Biochemist: The target is an HPr family phosphocarrier protein from Eubacteriales: MVSKEFTINNELGLHMRPASLLSQMAAKYQSNITVKYNGKDFNCKSVMLLMTALIKKGSEIELVCDGPDEAEALEALSAFIDSGMGD

The starting binder is an antibody Fv, numbered sequentially along each chain: VH: EVQLVQSGAEVKKPGDSLKISCKGSGYTFTDYWIGWVRQKPGKGLEWMGIINPDTSETRYSPSSLGQVSISVDKSISTAYLQWSSLKASDTAMYYCARKTELHGGIYIYGIYAYWGQGTLVTVSS VL: QSVLTQPPSVSAAPGQKVTISCSGSNSNIVAFGASWYQQLPETAPKLLIYENSKRPSGIPDRFSGSKSGTSATLGITGLQTGDEADYYCGTWDAKLDAQVFGTGTKVTVL

Predicted structure:
């Protein structure tokens, strides 16, 4: 199990487009991938669940990867988040 | 057999309009994104944009946005690249390319498994 | 400035090995991995490698790929005259929200 914390700087937060791209990337990995926000866990592989989190600009989240490819998943997803997720 | 067959070579003048085509066969046309890639003489590959043939959702490279139009006619399994006013700098080989079927459904992140033969566009005065 | 940088050329004798680097960044190679395309003279590009190291059906195992950090590498062993071509890496870039290709490498068989 590996994890990393992020501050979301997207002007519209984790809106449909970055959420869709993040979930598509997460779906490539066998590991369970969870976004932790406001004391709740959201399946990162589900765009619908990510959208329900209502993650806004300035929100702090934790990305947790747990499984056989957890290190690779964390590396790739962290790079995507730090790069602004297409915004 | 998956095939992408492009329209023939074009010789044009600056200011001319042009629409080139890419016809897909051997697969369900609406299931896969189609991208356009240009290659200027002696230069490398440059991605121009992509279209979802089912929804017509398009995305353009920064250099192509507002310069060309990507469209489809799914009734004839054909994608198009179109200019309203050609420039001499548009002289290039233009390829269409189809996304791989990896990761199920229509997957935007780019692996181009199938390529058309290319359309040479020459724009000179 | 190109987002993915490759050496302009590499060369070797038949039967030898060449490697081609593709220098990228966190927003592209790290996030999305790399694919590699061969463009034989006067032909369309052909997919050689996808997801860093995987070969499509019909690509011989003397073509190999790897990724380390922000860089990807294509290896060609047992170099043949038919391998003279231009080679491009490709990936998605999260900051540009676009597909990008490398600057291209010409392989010459001596």

How does it sit?

Structural biologist: Mostly against helices. Heavy CDR-H3 meets target L21, M25 and K28, while light CDR-L1 and CDR-L3 cover target A79, F80 and S83. Light D97 and heavy R59 lie by target R17. All structures and outcomes here are computed, so real binding may differ.

Biochemist: The first design combines heavy Y107K, heavy Y109F and light N26Y. Y107 rests on target K28, Y109 on target L21 and M25, and N26 grazes target A79 and S83. Is this beneficial?

Structural biologist: No, it is predicted to be detrimental, with no reliable pose. Lysine may repel target K28, and phenylalanine lacks the hydroxyl that probably makes Y109's hydrogen bond to the target L21 backbone.

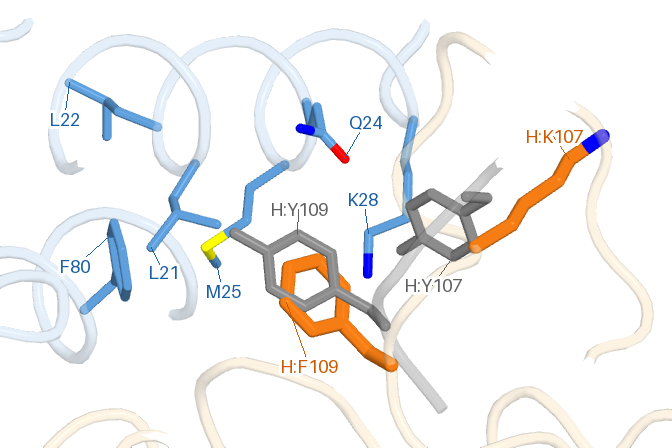
Heavy Y109F and Y107K laid onto the parent pose near target L21, M25 and K28, with old side chains gray, new ones orange and target residues blue. Each close-up shows one of several predicted models, with close polar atoms joined by dashes; a bond that most other predictions lack is treated as absent in the text.

Biochemist: Next are light V30I and A94Y. V30 lies against target E75 and A79; A94 touches target F80 and bonds backbone to backbone with target G86. Is that bad news?

Structural biologist: Yes, modelled binding weakens, and the placement is uncertain. Both side chains grow, possibly crowding the helix.

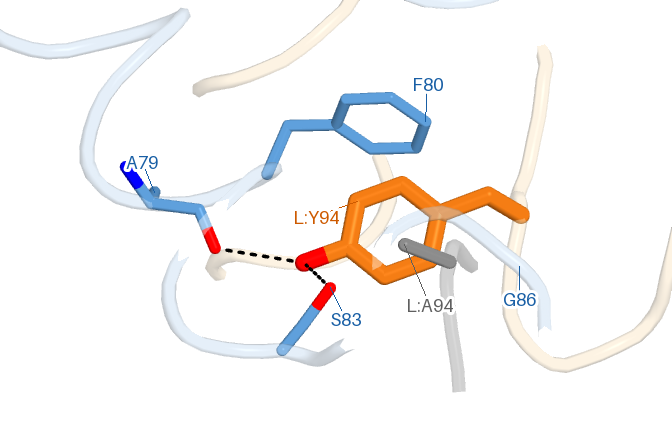
Light A94Y near target F80, S83 and G86.

Biochemist: What about light W92Y, A94V and D97K? W92 has no steady contact, A94 meets target F80 and G86, and D97 forms a salt bridge with target R17. Would one anticipate weaker binding?

Structural biologist: No, better binding is predicted, and this becomes the parent sequence. V94 stays on target F80, where a slightly larger hydrophobe may fit well, and K97 takes over hydrogen bonding to the target G86 backbone. Yet K97 puts like charge beside target R17, and heavy H103 and Y109 lose packing on target K28 and L21 respectively, so the contacts explain the gain poorly.

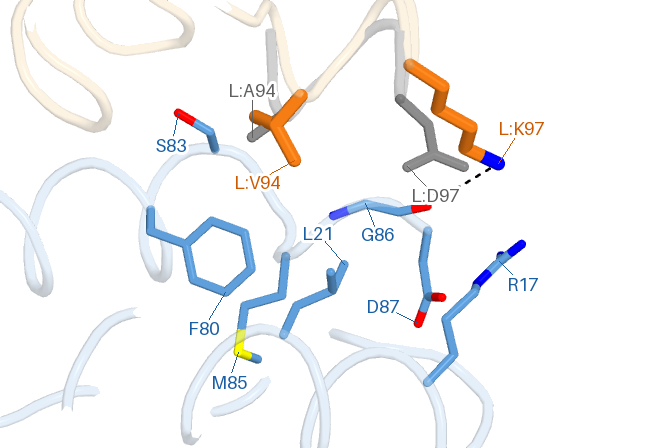
Light A94V and D97K near target R17, F80 and G86.

Biochemist: Do light V30I and A31K leave binding unchanged? V30 sits on target E75 and A79, and A31 on target F80.

Structural biologist: No, predicted binding drops sharply, without a dependable pose. A long, charged lysine probably suits this hydrophobic patch badly, though V30I may contribute.

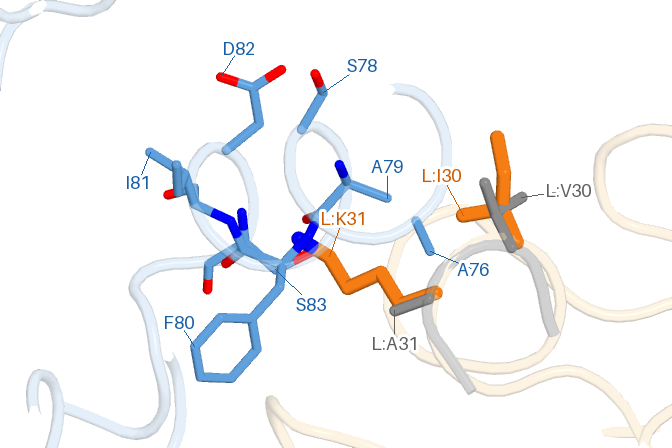
Light A31K and V30I laid onto the parent pose near target A76, A79 and F80.

Biochemist: Heavy G104 brushes target Q24, heavy I108 target L21 and M25, and light S27 target S83. Are G104P, I108V and S27N beneficial?

Structural biologist: No, they are predicted to be very detrimental. No clear pose emerges, and such faint contacts explain little; proline might distort CDR-H3.

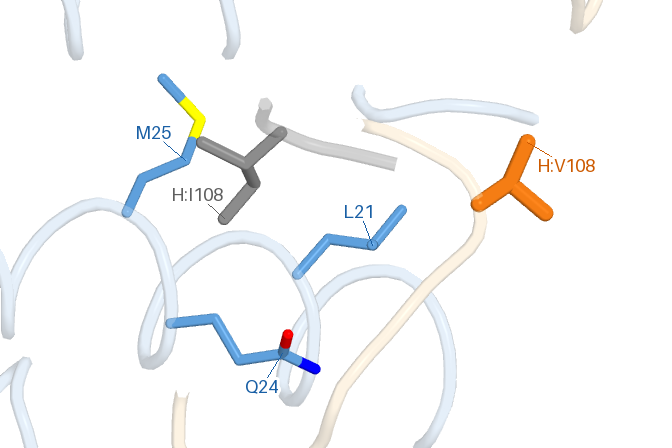
Heavy I108V laid onto the parent pose near target L21, Q24 and M25.

Biochemist: Take heavy I108D with light V30K and V94W. The old residues lie by target L21 and M25, E75 and A79, and F80, respectively. Bad news?

Structural biologist: Yes, much weaker binding is expected, and the model cannot settle on a pose. Charges replace hydrophobic side chains, and tryptophan may be too bulky.

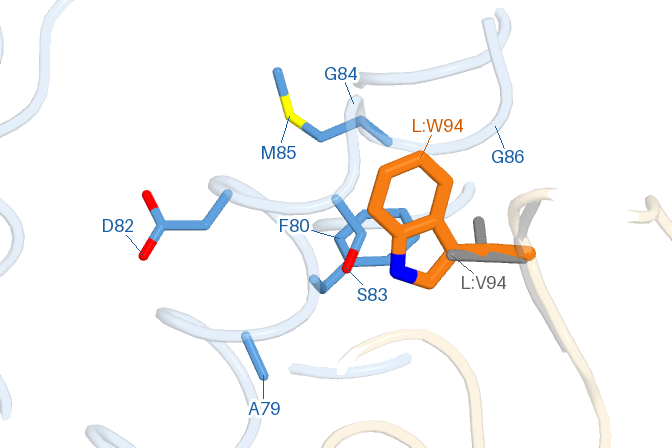
Light V94W laid onto the parent pose near target F80, S83 and M85.

Biochemist: Now heavy G104S, G105T and Y107W. G104 skims target Q24, G105's backbone hydrogen bonds to it, and Y107 skims target L21. Would one anticipate weaker binding?

Structural biologist: No, comparable binding is predicted, and the parent sequence stays. T105 only grazes target Q24 and the others make no steady contact, suggesting that the loop tip contributes little here.

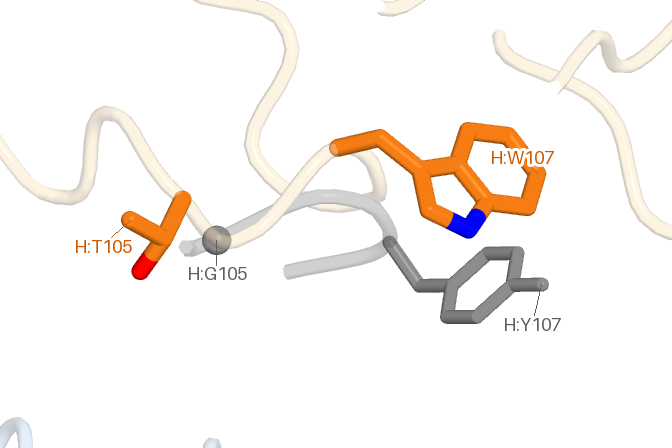
Heavy G105T and Y107W, with the old binder laid onto the new pose and no target residue close enough to draw.

Biochemist: Do light V30G, A31P and V94F leave binding unchanged? V30 covers target E75 and A79; the other two touch target F80.

Structural biologist: No, computed binding falls steeply, with no trustworthy pose. Glycine removes a packing side chain, proline may bend CDR-L1, and position 94 again receives a possibly oversized ring.

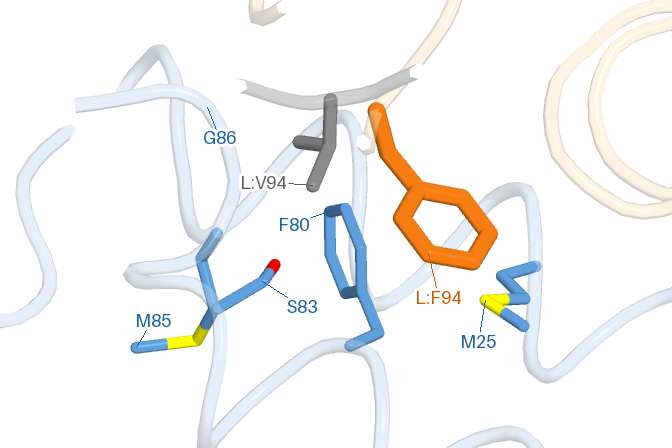
Light V94F near target M25, F80 and M85.

Biochemist: Neither heavy T100 nor G110 steadily touches the target. Are T100S and G110P beneficial?

Structural biologist: Yes, they are predicted to be beneficial, giving the new parent sequence. Neither new residue makes steady contact, but heavy Y107 gains a hydrogen bond to target R17. Proline may restrain CDR-H3 in a useful shape.

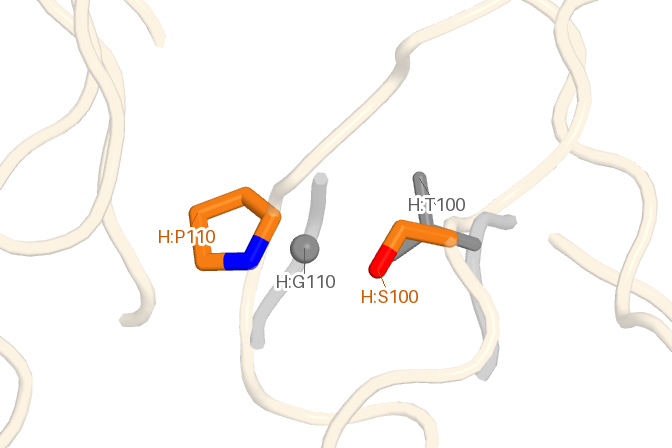
Heavy T100S and G110P, with no target residue close enough to draw.

Biochemist: Heavy N52, K99 and I111 also lack steady contacts. Are N52Y, K99L and I111V bad news?

Structural biologist: Yes, predicted binding is far weaker and the pose unresolved. The contacts offer no explanation.

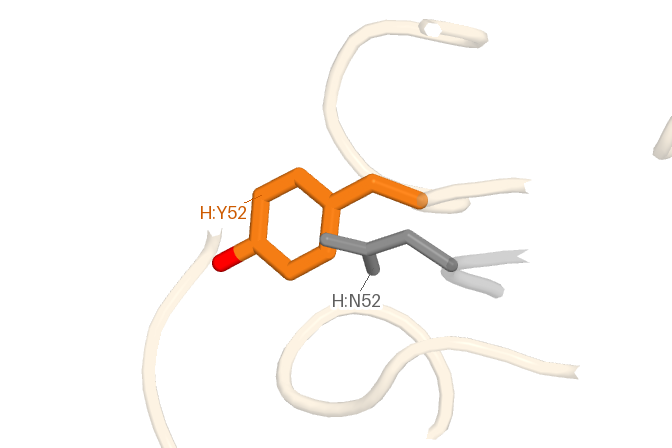
Heavy N52Y, with no target residue close enough to draw.

Biochemist: Light V94 now nestles against target F80 and M85, and light K97 bonds to the target G86 backbone. Would one anticipate weaker binding with V94S and K97R?

Structural biologist: Yes, much weaker binding is predicted. S94 keeps target F80 and hydrogen bonds to target S83, but loses M85. R97 keeps the backbone bond, with like charge near target R17. The new polar contact may not repay the lost hydrophobic packing.

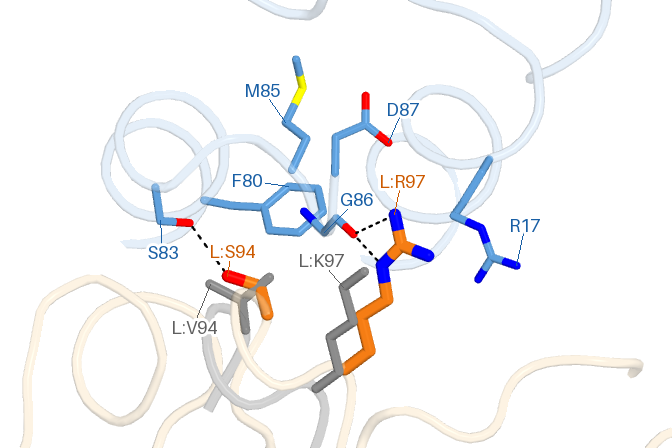
Light V94S and K97R near target R17, F80, S83 and M85.

Biochemist: Do heavy I106K, light S27N and light F32W leave binding unchanged? I106 leans on target Q24, S27 brushes target S83, and F32 lies against target M25 and F80.

Structural biologist: No, modelled binding goes far down, with no convincing placement. Tryptophan may overfill the space by target M25 and F80, but its effect isn't isolated.

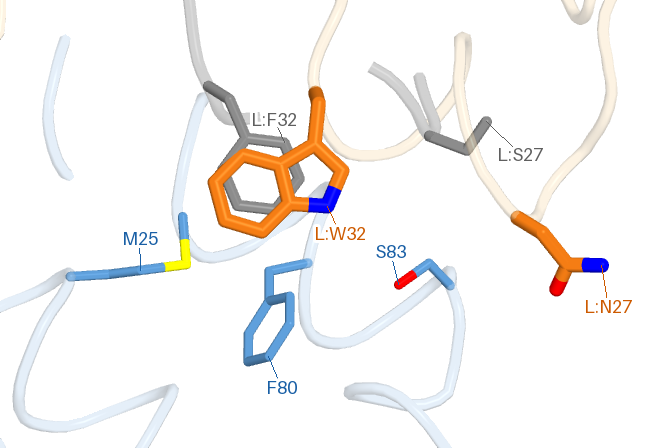
Light F32W and S27N near target M25, F80 and S83.

Biochemist: Consider heavy K99L, L102R and I111V, all at positions without steady contact. Are they beneficial?

Structural biologist: Yes, the predicted gain is large, and this becomes the parent sequence. The new residues stay off the target, but heavy E101 gains a salt bridge with target K28, heavy Y109 packs against target M25, and light N26 against target A79. Heavy I106 loses target Q24, heavy Y107 loses target R17, and light A31 loses target A79. CDR-H3 probably resettles. K99L and I111V fared badly alongside N52Y, so the accompanying substitution seems to matter.

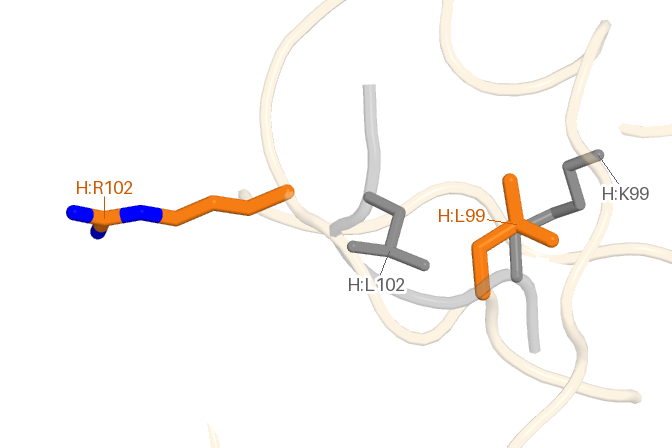
Heavy K99L and L102R, with no target residue close enough to draw.

Biochemist: Heavy E101 pairs with target K28, heavy Y109 rests on target M25 and K28, and light K95 on target S83. Are E101S, Y109E and K95Q bad news?

Structural biologist: Yes, far weaker binding is expected, without a reliable pose. Removing both the bridging carboxylate and the aromatic ring is a plausible cause.

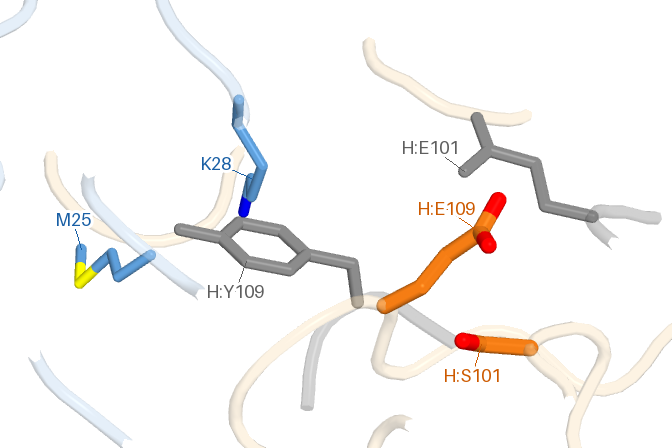
Heavy Y109E and E101S near target M25 and K28.

Biochemist: Light N26 touches target A79, S27 grazes target S83, and K97 bonds to target G86 near R17. Would one anticipate weaker binding with light N26K, S27I and K97G?

Structural biologist: Yes, predicted binding is much weaker. I27 packs against target A79 and S83, light K67 pairs with target E75, and like charges leave target R17. But K26 loses contact, G97 loses the backbone bond, and both the heavy E101 salt bridge and light K95 packing disappear. Those losses apparently dominate.

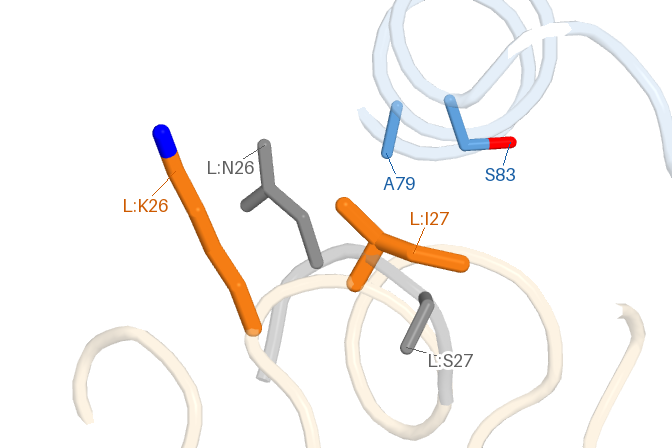
Light S27I and N26K near target A79 and S83.

Biochemist: Which design is best overall?

Structural biologist: The one carrying light W92Y, A94V and D97K with heavy K99L, T100S, L102R, G110P and I111V. It has a confident interface and is predicted to bind far better than the start: VH: EVQLVQSGAEVKKPGDSLKISCKGSGYTFTDYWIGWVRQKPGKGLEWMGIINPDTSETRYSPSSLGQVSISVDKSISTAYLQWSSLKASDTAMYYCARLSERHGGIYIYPVYAYWGQGTLVTVSS VL: QSVLTQPPSVSAAPGQKVTISCSGSNSNIVAFGASWYQQLPETAPKLLIYENSKRPSGIPDRFSGSKSGTSATLGITGLQTGDEADYYCGTYDVKLKAQVFGTGTKVTVL

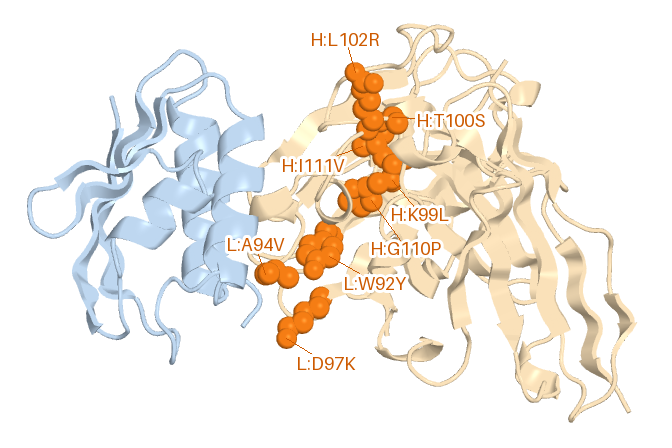
The whole final complex, target pale blue and binder pale orange, with side chains that differ from the start as orange spheres.

Biochemist: What does this target want from a binder?

Structural biologist: The predictions favor hydrophobic cover for target L21, M25, A79 and F80: compact side chains at light V30, A31 and V94, rings at light F32 and heavy Y109, and aliphatic heavy I108. Around that, they favor acidic heavy E101 and light E51 beside target K28, light N26 and K95 against target A79 and S83, and light K97 reaching the target G86 backbone. They disfavor charge in the hydrophobic patch, aromatics or serine at light 94, and replacing light V30. CDR-H3 positions away from the target also seem to matter. Since substitutions always come in groups, each preference remains an inference.